# Reading a minibinder's interface with ribosomal protein uS8

The surface this binder covers is a helix and a neighbouring strand edge on archaeal uS8, a protein of the small ribosomal subunit. It offers exposed backbone and a mixture of nonpolar, polar and charged side chains.

Target sequence: MQHDTLSDALSSINNAARQGKTHAMISPTSDLVKNVLIQLQQLGYIGVFELVEDGQGGKFKVEVKPQINECQPIKPNFAVGNDEFEKWAKRYLPAQGFGEILVTTSQGVMTHSKARKEDVGGKLLGYVY

Starting binder, 91 residues: GLKYDKKEVPKIRFKKLKEYLKEVKDDEVEIVEGYGNNVGVKLNGKIKFILLSPEEKYSEEDKKNEEILEEIIEKDIEVLKEKIKKWRKSR

Computed backbone of the complex, before any changes:
């Protein structure tokens, strides 16, 4: 029950990118994983992803792009205010304005840049650059 | 130009893609989910999630403008056409 499907998904994407693979297989699926994949897709780190039915909760087949330098979960999922994102960005991202932290908020999953813009806090999920 | 509510913009893009498929009578392709520049597209029993036109060029305020949104939607349709074409070729 405490197993973190999202953490496994981000790690799988990172490993596929490191190994030069074109795709990562992610299972099981969830709305949280899907919404994070949408953010990665919008940021240009992944391409098309496909829902593959397997009778056991489904899989995402994710097209991985070579521009991923690092894609990792942040554990624990720290709760942060809308004024705290820069300290976390400095901790996990290589430079100001480079990369994104993924955050779950009351308005959905988004990047820390958008969360700051929307003036909302949330819980940290992971980072990508 | 006319401005849309913030929540309407991603729904209008989604709606226009569905309308396009009806206009060209492509009954093999179904838009099953969409928000903003992301859509879930069903073809041959498989659902793929794709990125349409990128949003970096326009601000959120610009995207509320009807003329700008129509330009974005035209690009969305072109991307959808190319993705469907590629999927049919790779069968």
């Amino acid at each position: 029950m405490q197993h973190d499907t999202l953490s496994d998904a981000l790690s799988s994407i990172n490993n596929a990118a490191r190994q030069g693979k074109t795709h990562a297989m992610i299972s099981p699926t969830s709305d949280l994983v899907k919404n994070v994949l949408i953010q990665l897709q919008q940021l240009g780190y992944i391409g098309v992803f496909e829902l593959v039915e397997d009778g056991q909760g489904g899989k995402f087949k994710v097209e991985v792009k070579p521009q991923i330098n690092e894609c990792q979960p942040i554990k624990p999922n720290f709760a942060v205010g809308n004024d705290e994102f820069e300290k976390w960005a400095k901790r996990y991202l290589p430079a100001q304005g480079f990369g994104e932290i993924l955050v779950t908020t009351s308005q959905g999953v988004m990047t820390h840049s958008k969360a700051r813009k929307e003036d909302v806090g949330g819980k940290l999920l992971g980072y990508v650059y | 130009g006319l401005k849309y509510d913030k929540k309407e913009v991603p729904k209008i893009r989604f709606k226009k893609l569905k309308e396009y498929l009806k206009e060209v009578k492509d009954d093999e392709v179904e838009i099953v989910e969409g928000y903003g520049n992301n859509v879930g597209v069903k073809l041959n029993g498989k659902i793929k999630f794709i990125l349409l036109s990128p949003e970096e060029k326009y601000s959120e305020e610009d995207k509320k403008n009807e003329e700008i949104l129509e330009e974005i939607i035209e690009k969305d349709i072109e991307v959808l056409k190319e993705k469907i074409k590629k999927w049919r070729k790779s069968r």

All structures here are computed, as is every verdict on whether an edit strengthens, weakens or maintains binding; nothing is measured.

The binder's fourth strand pairs with the backbone of target Phe49 and Leu51, while nearby side chains meet Lys34, Ile38, Gln41 and Gln42 on the target helix. Each design edits the template, meaning the best binder so far. Residues belong to the binder unless marked as the target's.

## Asn38 to Thr, Phe49 to Tyr, Ser59 to Glu

What follows from adding hydroxyls to two strands and an acid to a loop?

Prediction: These edits are expected to enhance affinity, and they enter the template. Thr38 keeps asparagine's contact with target Ile38 and hydrogen bond to target Gln41, adding a bond to target Gln42. Tyr49 rests against target Lys34 and Phe49 as phenylalanine does, and position 59 makes no lasting contact. The added bond may help, but no edit is isolated.

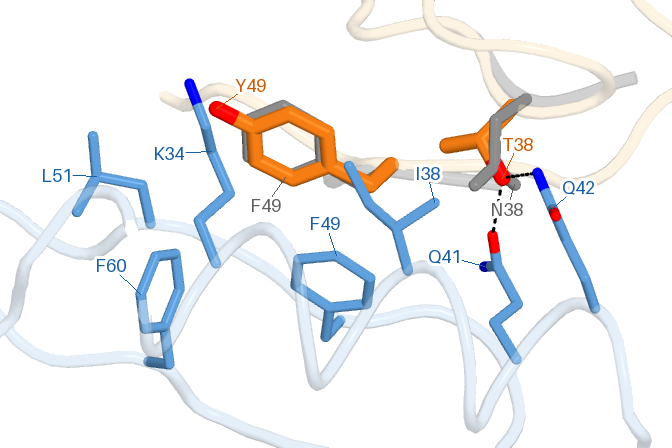
Phe49 to Tyr and Asn38 to Thr near target Lys34, Ile38, Gln41 and Gln42, with old side chains gray, new ones orange and target residues blue. In every panel, a dashed line is a polar contact in that particular model; a bond that most other predictions lack is treated as absent in the text.

## Asn44 to Asp, Ser53 to Ala

Does it matter if one loop gains a charge and another loses a hydroxyl?

Prediction: This is a better predicted binder and becomes the template. Neither position steadily touches the target before or after, so contacts do not explain the gain.

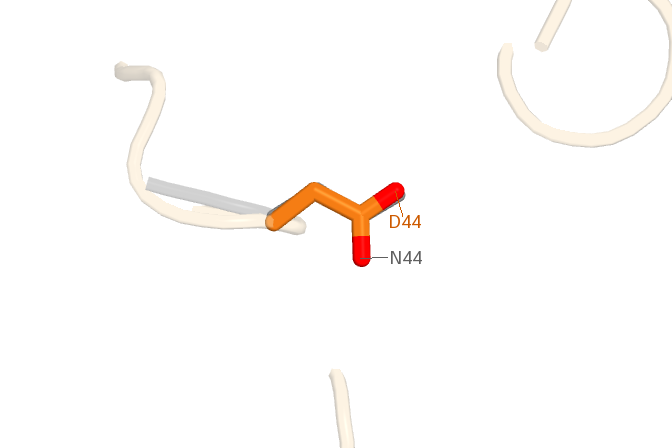
Asn44 to Asp, with no target residue near enough to draw.

## Asn37 to Asp, Ile47 to Tyr, Lys48 to Leu, Ile50 to Pro

How does a rewritten fourth strand fare alongside a new loop acid?

Prediction: Affinity is expected to fall sharply, and the template stays. In the template, Asn37 hydrogen-bonds to target Gln42, Ile47 pairs with target Leu51, and Lys48 and Ile50 lean on target Val48. The variant cannot be placed reliably. Proline lacks a backbone amide hydrogen and may distort the strand, though any of the edits could contribute.

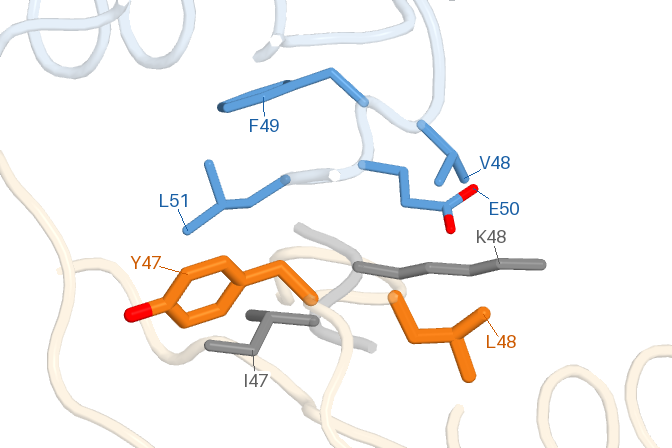
Ile47 to Tyr and Lys48 to Leu, overlaid on the template's pose beside target Val48, Glu50 and Leu51.

## Asn37 to Trp, Ile50 to Ser, Leu51 to His

What about a bulkier loop and a more polar fourth strand?

Prediction: This is a far poorer predicted binder and is set aside. No trustworthy arrangement emerges. The template's Ile50 covers target Val48, and its Leu51 lies against target Gln41 and Gln42. Polar replacements may weaken that packing, while tryptophan may not reproduce Asn37's hydrogen bond.

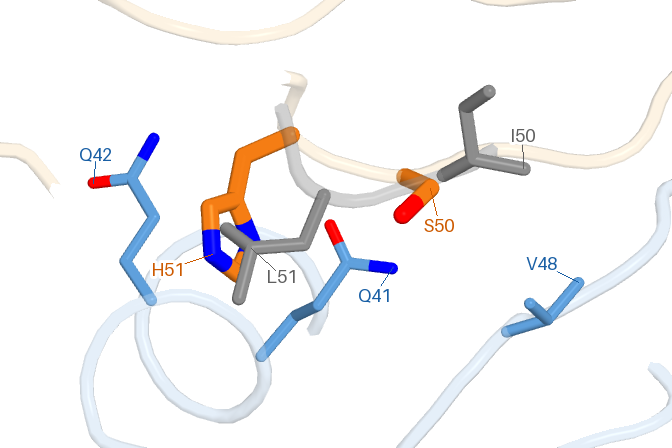
Leu51 to His and Ile50 to Ser, overlaid on the template's pose near target Gln41, Gln42 and Val48.

## Tyr49 to Phe, Ala53 to Ser, Glu59 to Ser

What happens when these positions return to their starting residues?

Prediction: Expected affinity is essentially unchanged, and the template is retained. Phe49 preserves tyrosine's packing and backbone bonds, and neither loop position holds the target. Elsewhere, Tyr35 gains a hydrogen bond to target Lys34. The hydroxyl at position 49 appears dispensable here.

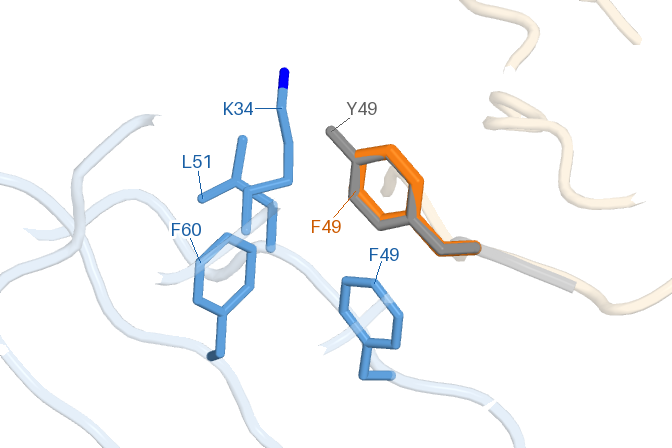
Tyr49 to Phe among target Lys34, Phe49, Leu51 and Phe60.

## Tyr35 to Val, Gly36 to Glu, Lys48 to Ser

Suppose two strand residues shrink while a loop glycine becomes an acid?

Prediction: The combination is expected to reduce affinity and is dropped. Val35 still touches target Ile38 but loses the backbone hydrogen bond to target Gln42. Ser48 trades packing against target Val48 and Glu50 for a hydrogen bond to the latter. Glu36 gains a salt bridge to target Lys114, apparently too little compensation.

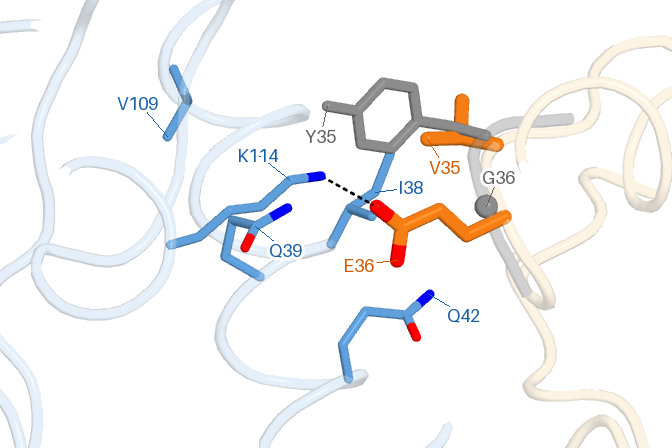
Tyr35 to Val and Gly36 to Glu near target Ile38, Gln42 and Lys114.

## Lys48 to Tyr, Tyr49 to Leu, Leu51 to Phe

What comes of redistributing aromatic rings along the fourth strand?

Prediction: Modelled affinity drops steeply, so the template stands. The new contacts are too uncertain to read. The edits remove a positive charge beside target Glu50 and a ring beside target Lys34 and Phe49, and add bulk near the target glutamines; each could be costly.

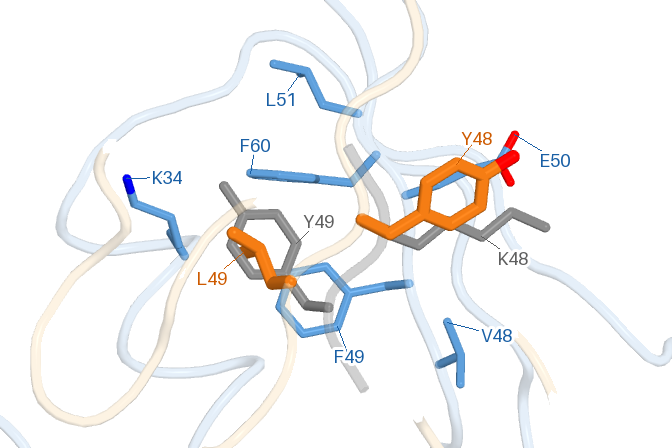
Tyr49 to Leu and Lys48 to Tyr near target Lys34, Val48, Phe49 and Glu50.

## Asn37 to Ser, Thr38 to Tyr, Ile50 to His

How do rings on the third and fourth strands combine with a smaller loop residue?

Prediction: They make a much poorer predicted binder, which is not kept. Its position on the target is unresolved. Tyrosine may be too large where Thr38 fits against target Ile38, Gln41 and Gln42, but the other edits also alter interface residues.

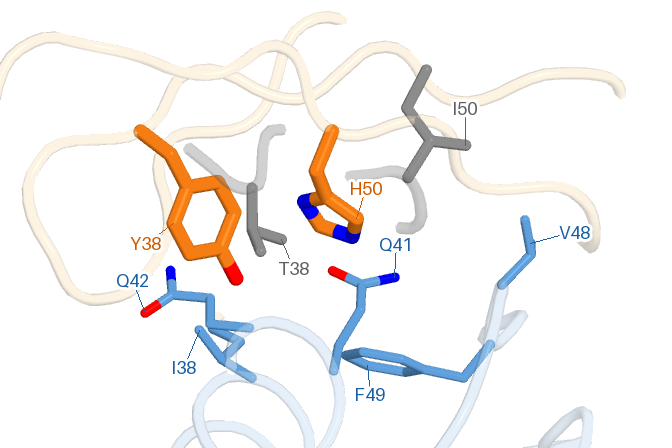
Ile50 to His and Thr38 to Tyr, overlaid on the template's pose near target Ile38, Gln41, Gln42 and Val48.

## Glu33 to Asp, Ile47 to Thr

What is the effect of a shorter acid on the second strand and a small polar residue on the fourth?

Prediction: The pair is expected to reduce affinity greatly and is discarded. With no dependable complex, we can only infer that aspartate falls short of Glu33's salt bridge to target Lys34, or that threonine covers target Leu51 less well than isoleucine.

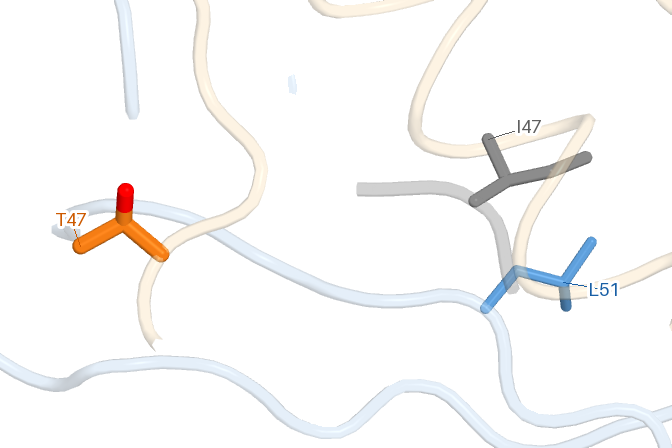
Ile47 to Thr, overlaid on the template's pose beside target Leu51.

## Tyr49 to His, Lys83 to Gln

And if the strand's ring becomes an imidazole while the second helix loses a charge?

Prediction: Computed binding is far weaker, and neither edit is adopted. The variant has no reliable placement. Histidine is smaller and more polar than tyrosine and may fit target Lys34 and Phe49 poorly. Lys83 only grazes target Val48 in the template, but its replacement could also matter.

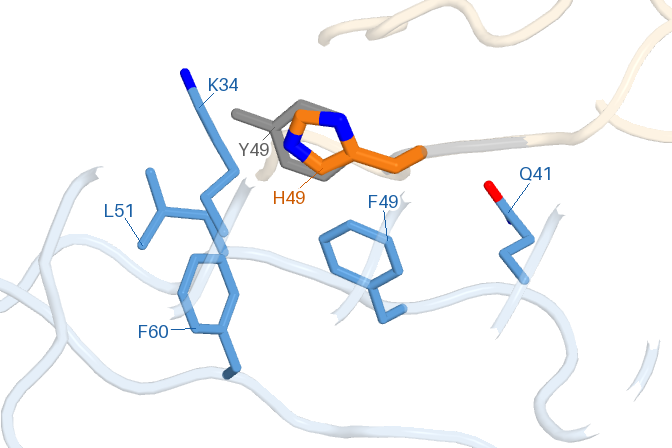
Tyr49 to His near target Lys34, Gln41 and Phe49.

## Leu43 to Ile, Tyr49 to Phe, Glu56 to Ser

What do a shifted branch, a removed hydroxyl and a neutralized loop residue add up to?

Prediction: A large loss of affinity is expected, leaving the template in place. No convincing complex forms, and the old contacts do not explain why. Leu43 and Glu56 have no steady target partner, and Phe49 is tolerated in earlier designs.

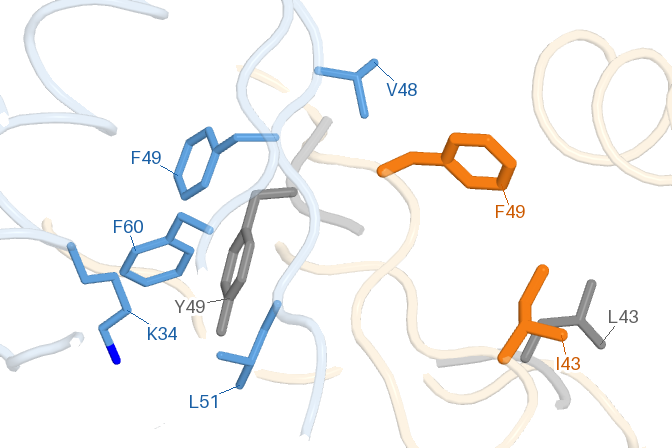
Tyr49 to Phe and Leu43 to Ile, overlaid on the template's pose near target Lys34, Val48 and Phe49.

## Glu33 to Asp, Asn37 to Gln, Tyr49 to Phe, Leu51 to Lys

Where do a shorter acid, a longer amide, a plain ring and a new positive charge lead?

Prediction: The result is a poorer predicted binder, so the template remains. Asp33 loses the salt bridge to target Lys34, and Tyr35 loses its backbone bond to target Gln42. Gln37 and Lys51 both add hydrogen bonding with that glutamine, and Phe49 keeps the ring's contacts. The losses seem to outweigh the additions.

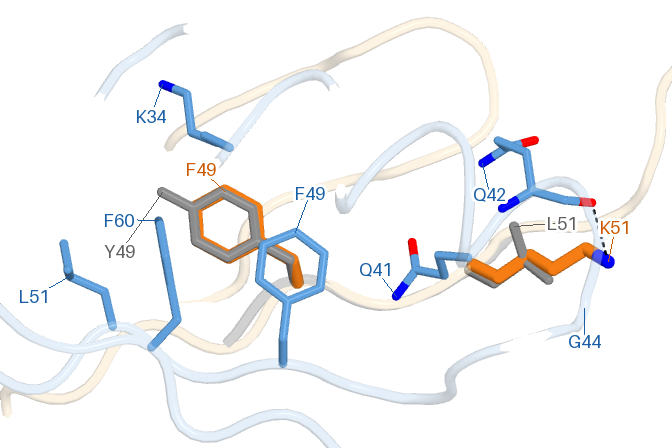
Tyr49 to Phe and Leu51 to Lys near target Lys34, Gln41, Gln42 and Phe49.

## Asn37 to Leu, Lys48 to Thr, Tyr49 to Leu

How does the binder respond to leucines in the loop and fourth strand, with threonine replacing lysine?

Prediction: These edits are expected to reduce affinity severely and go no further. The binding geometry is uncertain. Leucine's side chain cannot hydrogen-bond to target Gln42 as Asn37 does, or offer Tyr49's flat face, and threonine lacks lysine's reach along target Glu50.

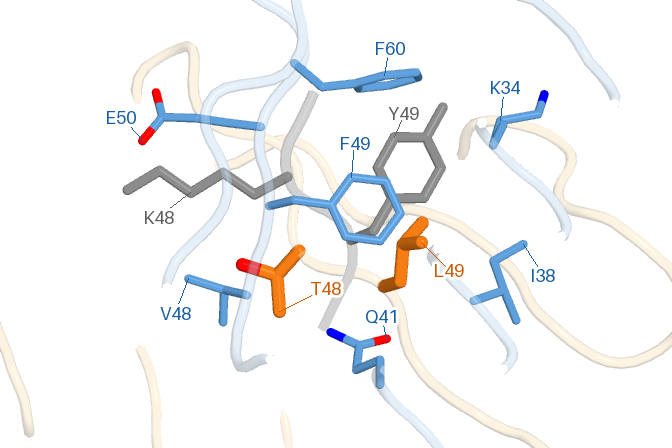
Tyr49 to Leu and Lys48 to Thr near target Lys34, Val48, Phe49 and Glu50.

## Thr38 to Val, Tyr49 to Phe, Lys64 to Ile

What if three strand positions become less polar?

Prediction: This design is a better predicted binder and takes over as the template. Val38 gives up threonine's hydrogen bonds and instead nestles against target Gln41 and Gln42, still touching target Ile38. Phe49 keeps the same contacts, and position 64 has no steady partner either way. Valine resembles threonine in shape, so fit may matter more than hydrogen bonding here, though the edits are not separated.

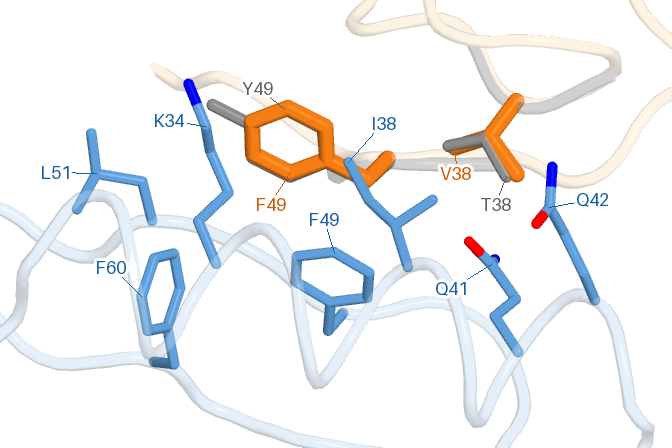
Tyr49 to Phe and Thr38 to Val near target Lys34, Ile38, Gln41 and Gln42.

## Gly40 to Ala, Lys48 to Arg, Phe49 to Tyr, Arg88 to Lys

What follows from exchanging basic residues while adding a methyl and a hydroxyl?

Prediction: The set is expected to enhance affinity and is carried into the template. Arg48 retains lysine's packing against target Val48 and Glu50 and adds a salt bridge to that glutamate, which suits its broad, charged tip. Tyr49 matches phenylalanine's contacts, while positions 40 and 88 make no lasting ones. The bridge is a plausible but unisolated cause.

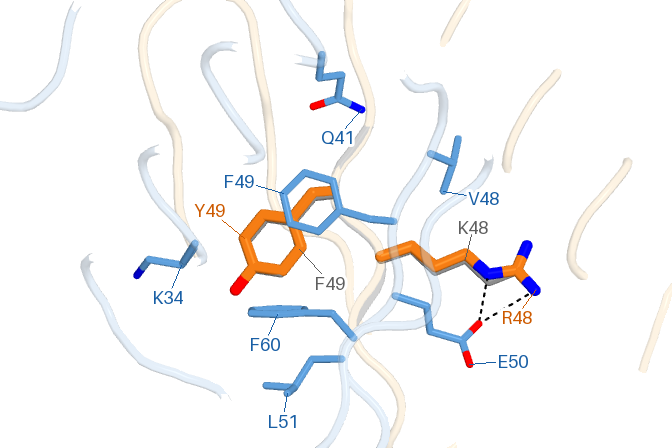
Phe49 to Tyr and Lys48 to Arg near target Lys34, Val48, Phe49 and Glu50.

## Tyr35 to Arg, Tyr49 to Met, Lys83 to Asp

How do flexible chains in place of two rings fare, together with a charge reversal in the second helix?

Prediction: Expected affinity is much lower, and the template is unchanged. Tyr35 bonds to target Lys34 and touches target Ile38; Arg35 bonds to target Asn35 but brings a like charge near that lysine. Met49 keeps the backbone bonds yet loses contact with target Lys34, and Asp83 merely brushes target Val48, where Lys83 packs. Val38 and Ile47 also lose packing against target Ile38 and Leu51, respectively, suggesting widespread loosening.

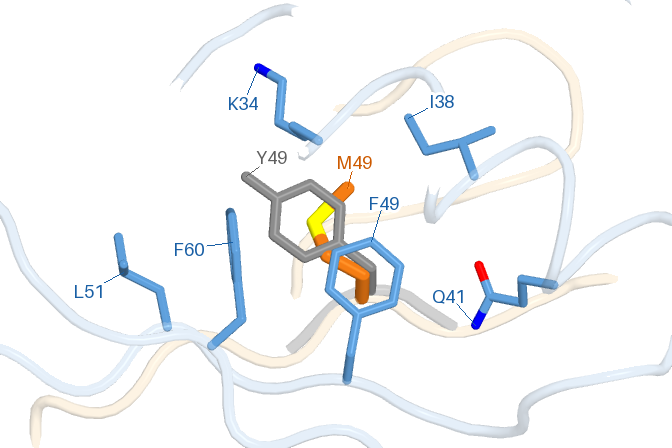
Tyr49 to Met near target Lys34, Ile38, Gln41 and Phe49.

## Asn37 to Ser, Val38 to Ala, Leu51 to Ile

What happens when two neighbours are trimmed and a leucine's branch moves?

Prediction: This is a far poorer predicted binder and is not adopted. It cannot be positioned with confidence. All three original residues meet target Gln42, so shortening or reshaping them together may leave the target helix poorly covered.

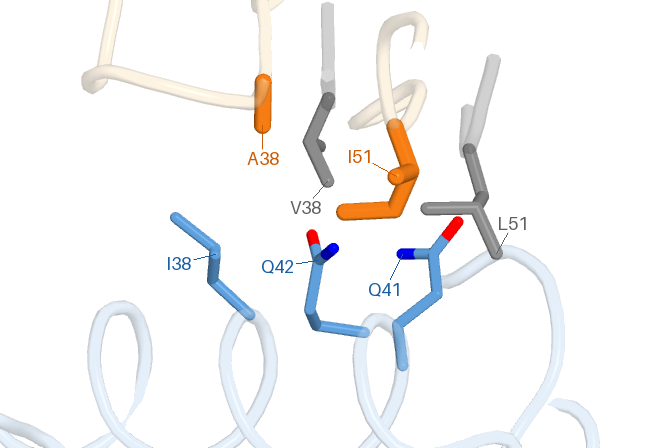
Leu51 to Ile and Val38 to Ala near target Ile38, Gln41 and Gln42.

## What does this target want from a binder?

The best design overall is the template completed by Gly40 to Ala, Lys48 to Arg, Phe49 to Tyr and Arg88 to Lys. It also carries Val38, Asp44, Ala53, Glu59 and Ile64. It is a far better predicted binder than the start, with a confidently modelled interface.

Final sequence: GLKYDKKEVPKIRFKKLKEYLKEVKDDEVEIVEGYGNVVAVKLDGKIRYILLAPEEKYEEEDKINEEILEEIIEKDIEVLKEKIKKWKKSR

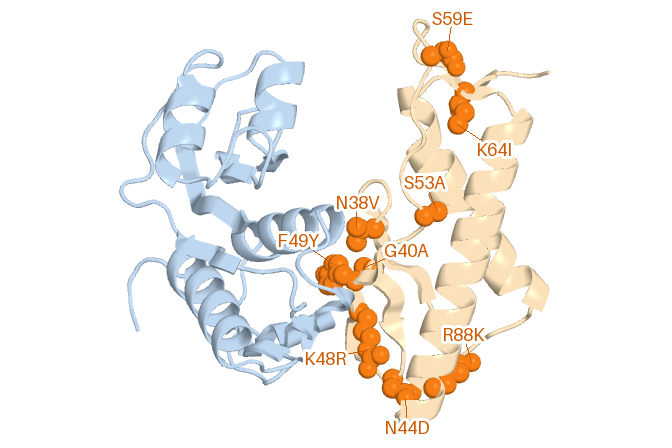
The whole final complex, with the target pale blue, the binder pale orange and side chains that differ from the start as orange spheres.

Along the target's strand edge, the predictions favor backbone pairing from binder positions 47 and 49 to target Leu51 and Phe49. They favor nonpolar Ile47, a long positive residue at 48, with arginine bridging to target Glu50, and Tyr or Phe at 49 against target Lys34 and Phe49. Lys83 adds packing against target Val48.

Along the target helix, they favor Glu33 and Tyr35 as partners for target Lys34, Asn37 bonding to target Gln42, compact, branched Val38 against target Ile38, and Leu51 over the target glutamines.

They disfavor a shortened acid at 33, positive charge beside target Lys34, Leu, His or Met at 49, and proline or polar replacements for Ile50. Each warning comes from combined edits, so individual blame remains uncertain. New polar contacts do not guarantee higher predicted affinity when existing packing or bonds are lost along the way.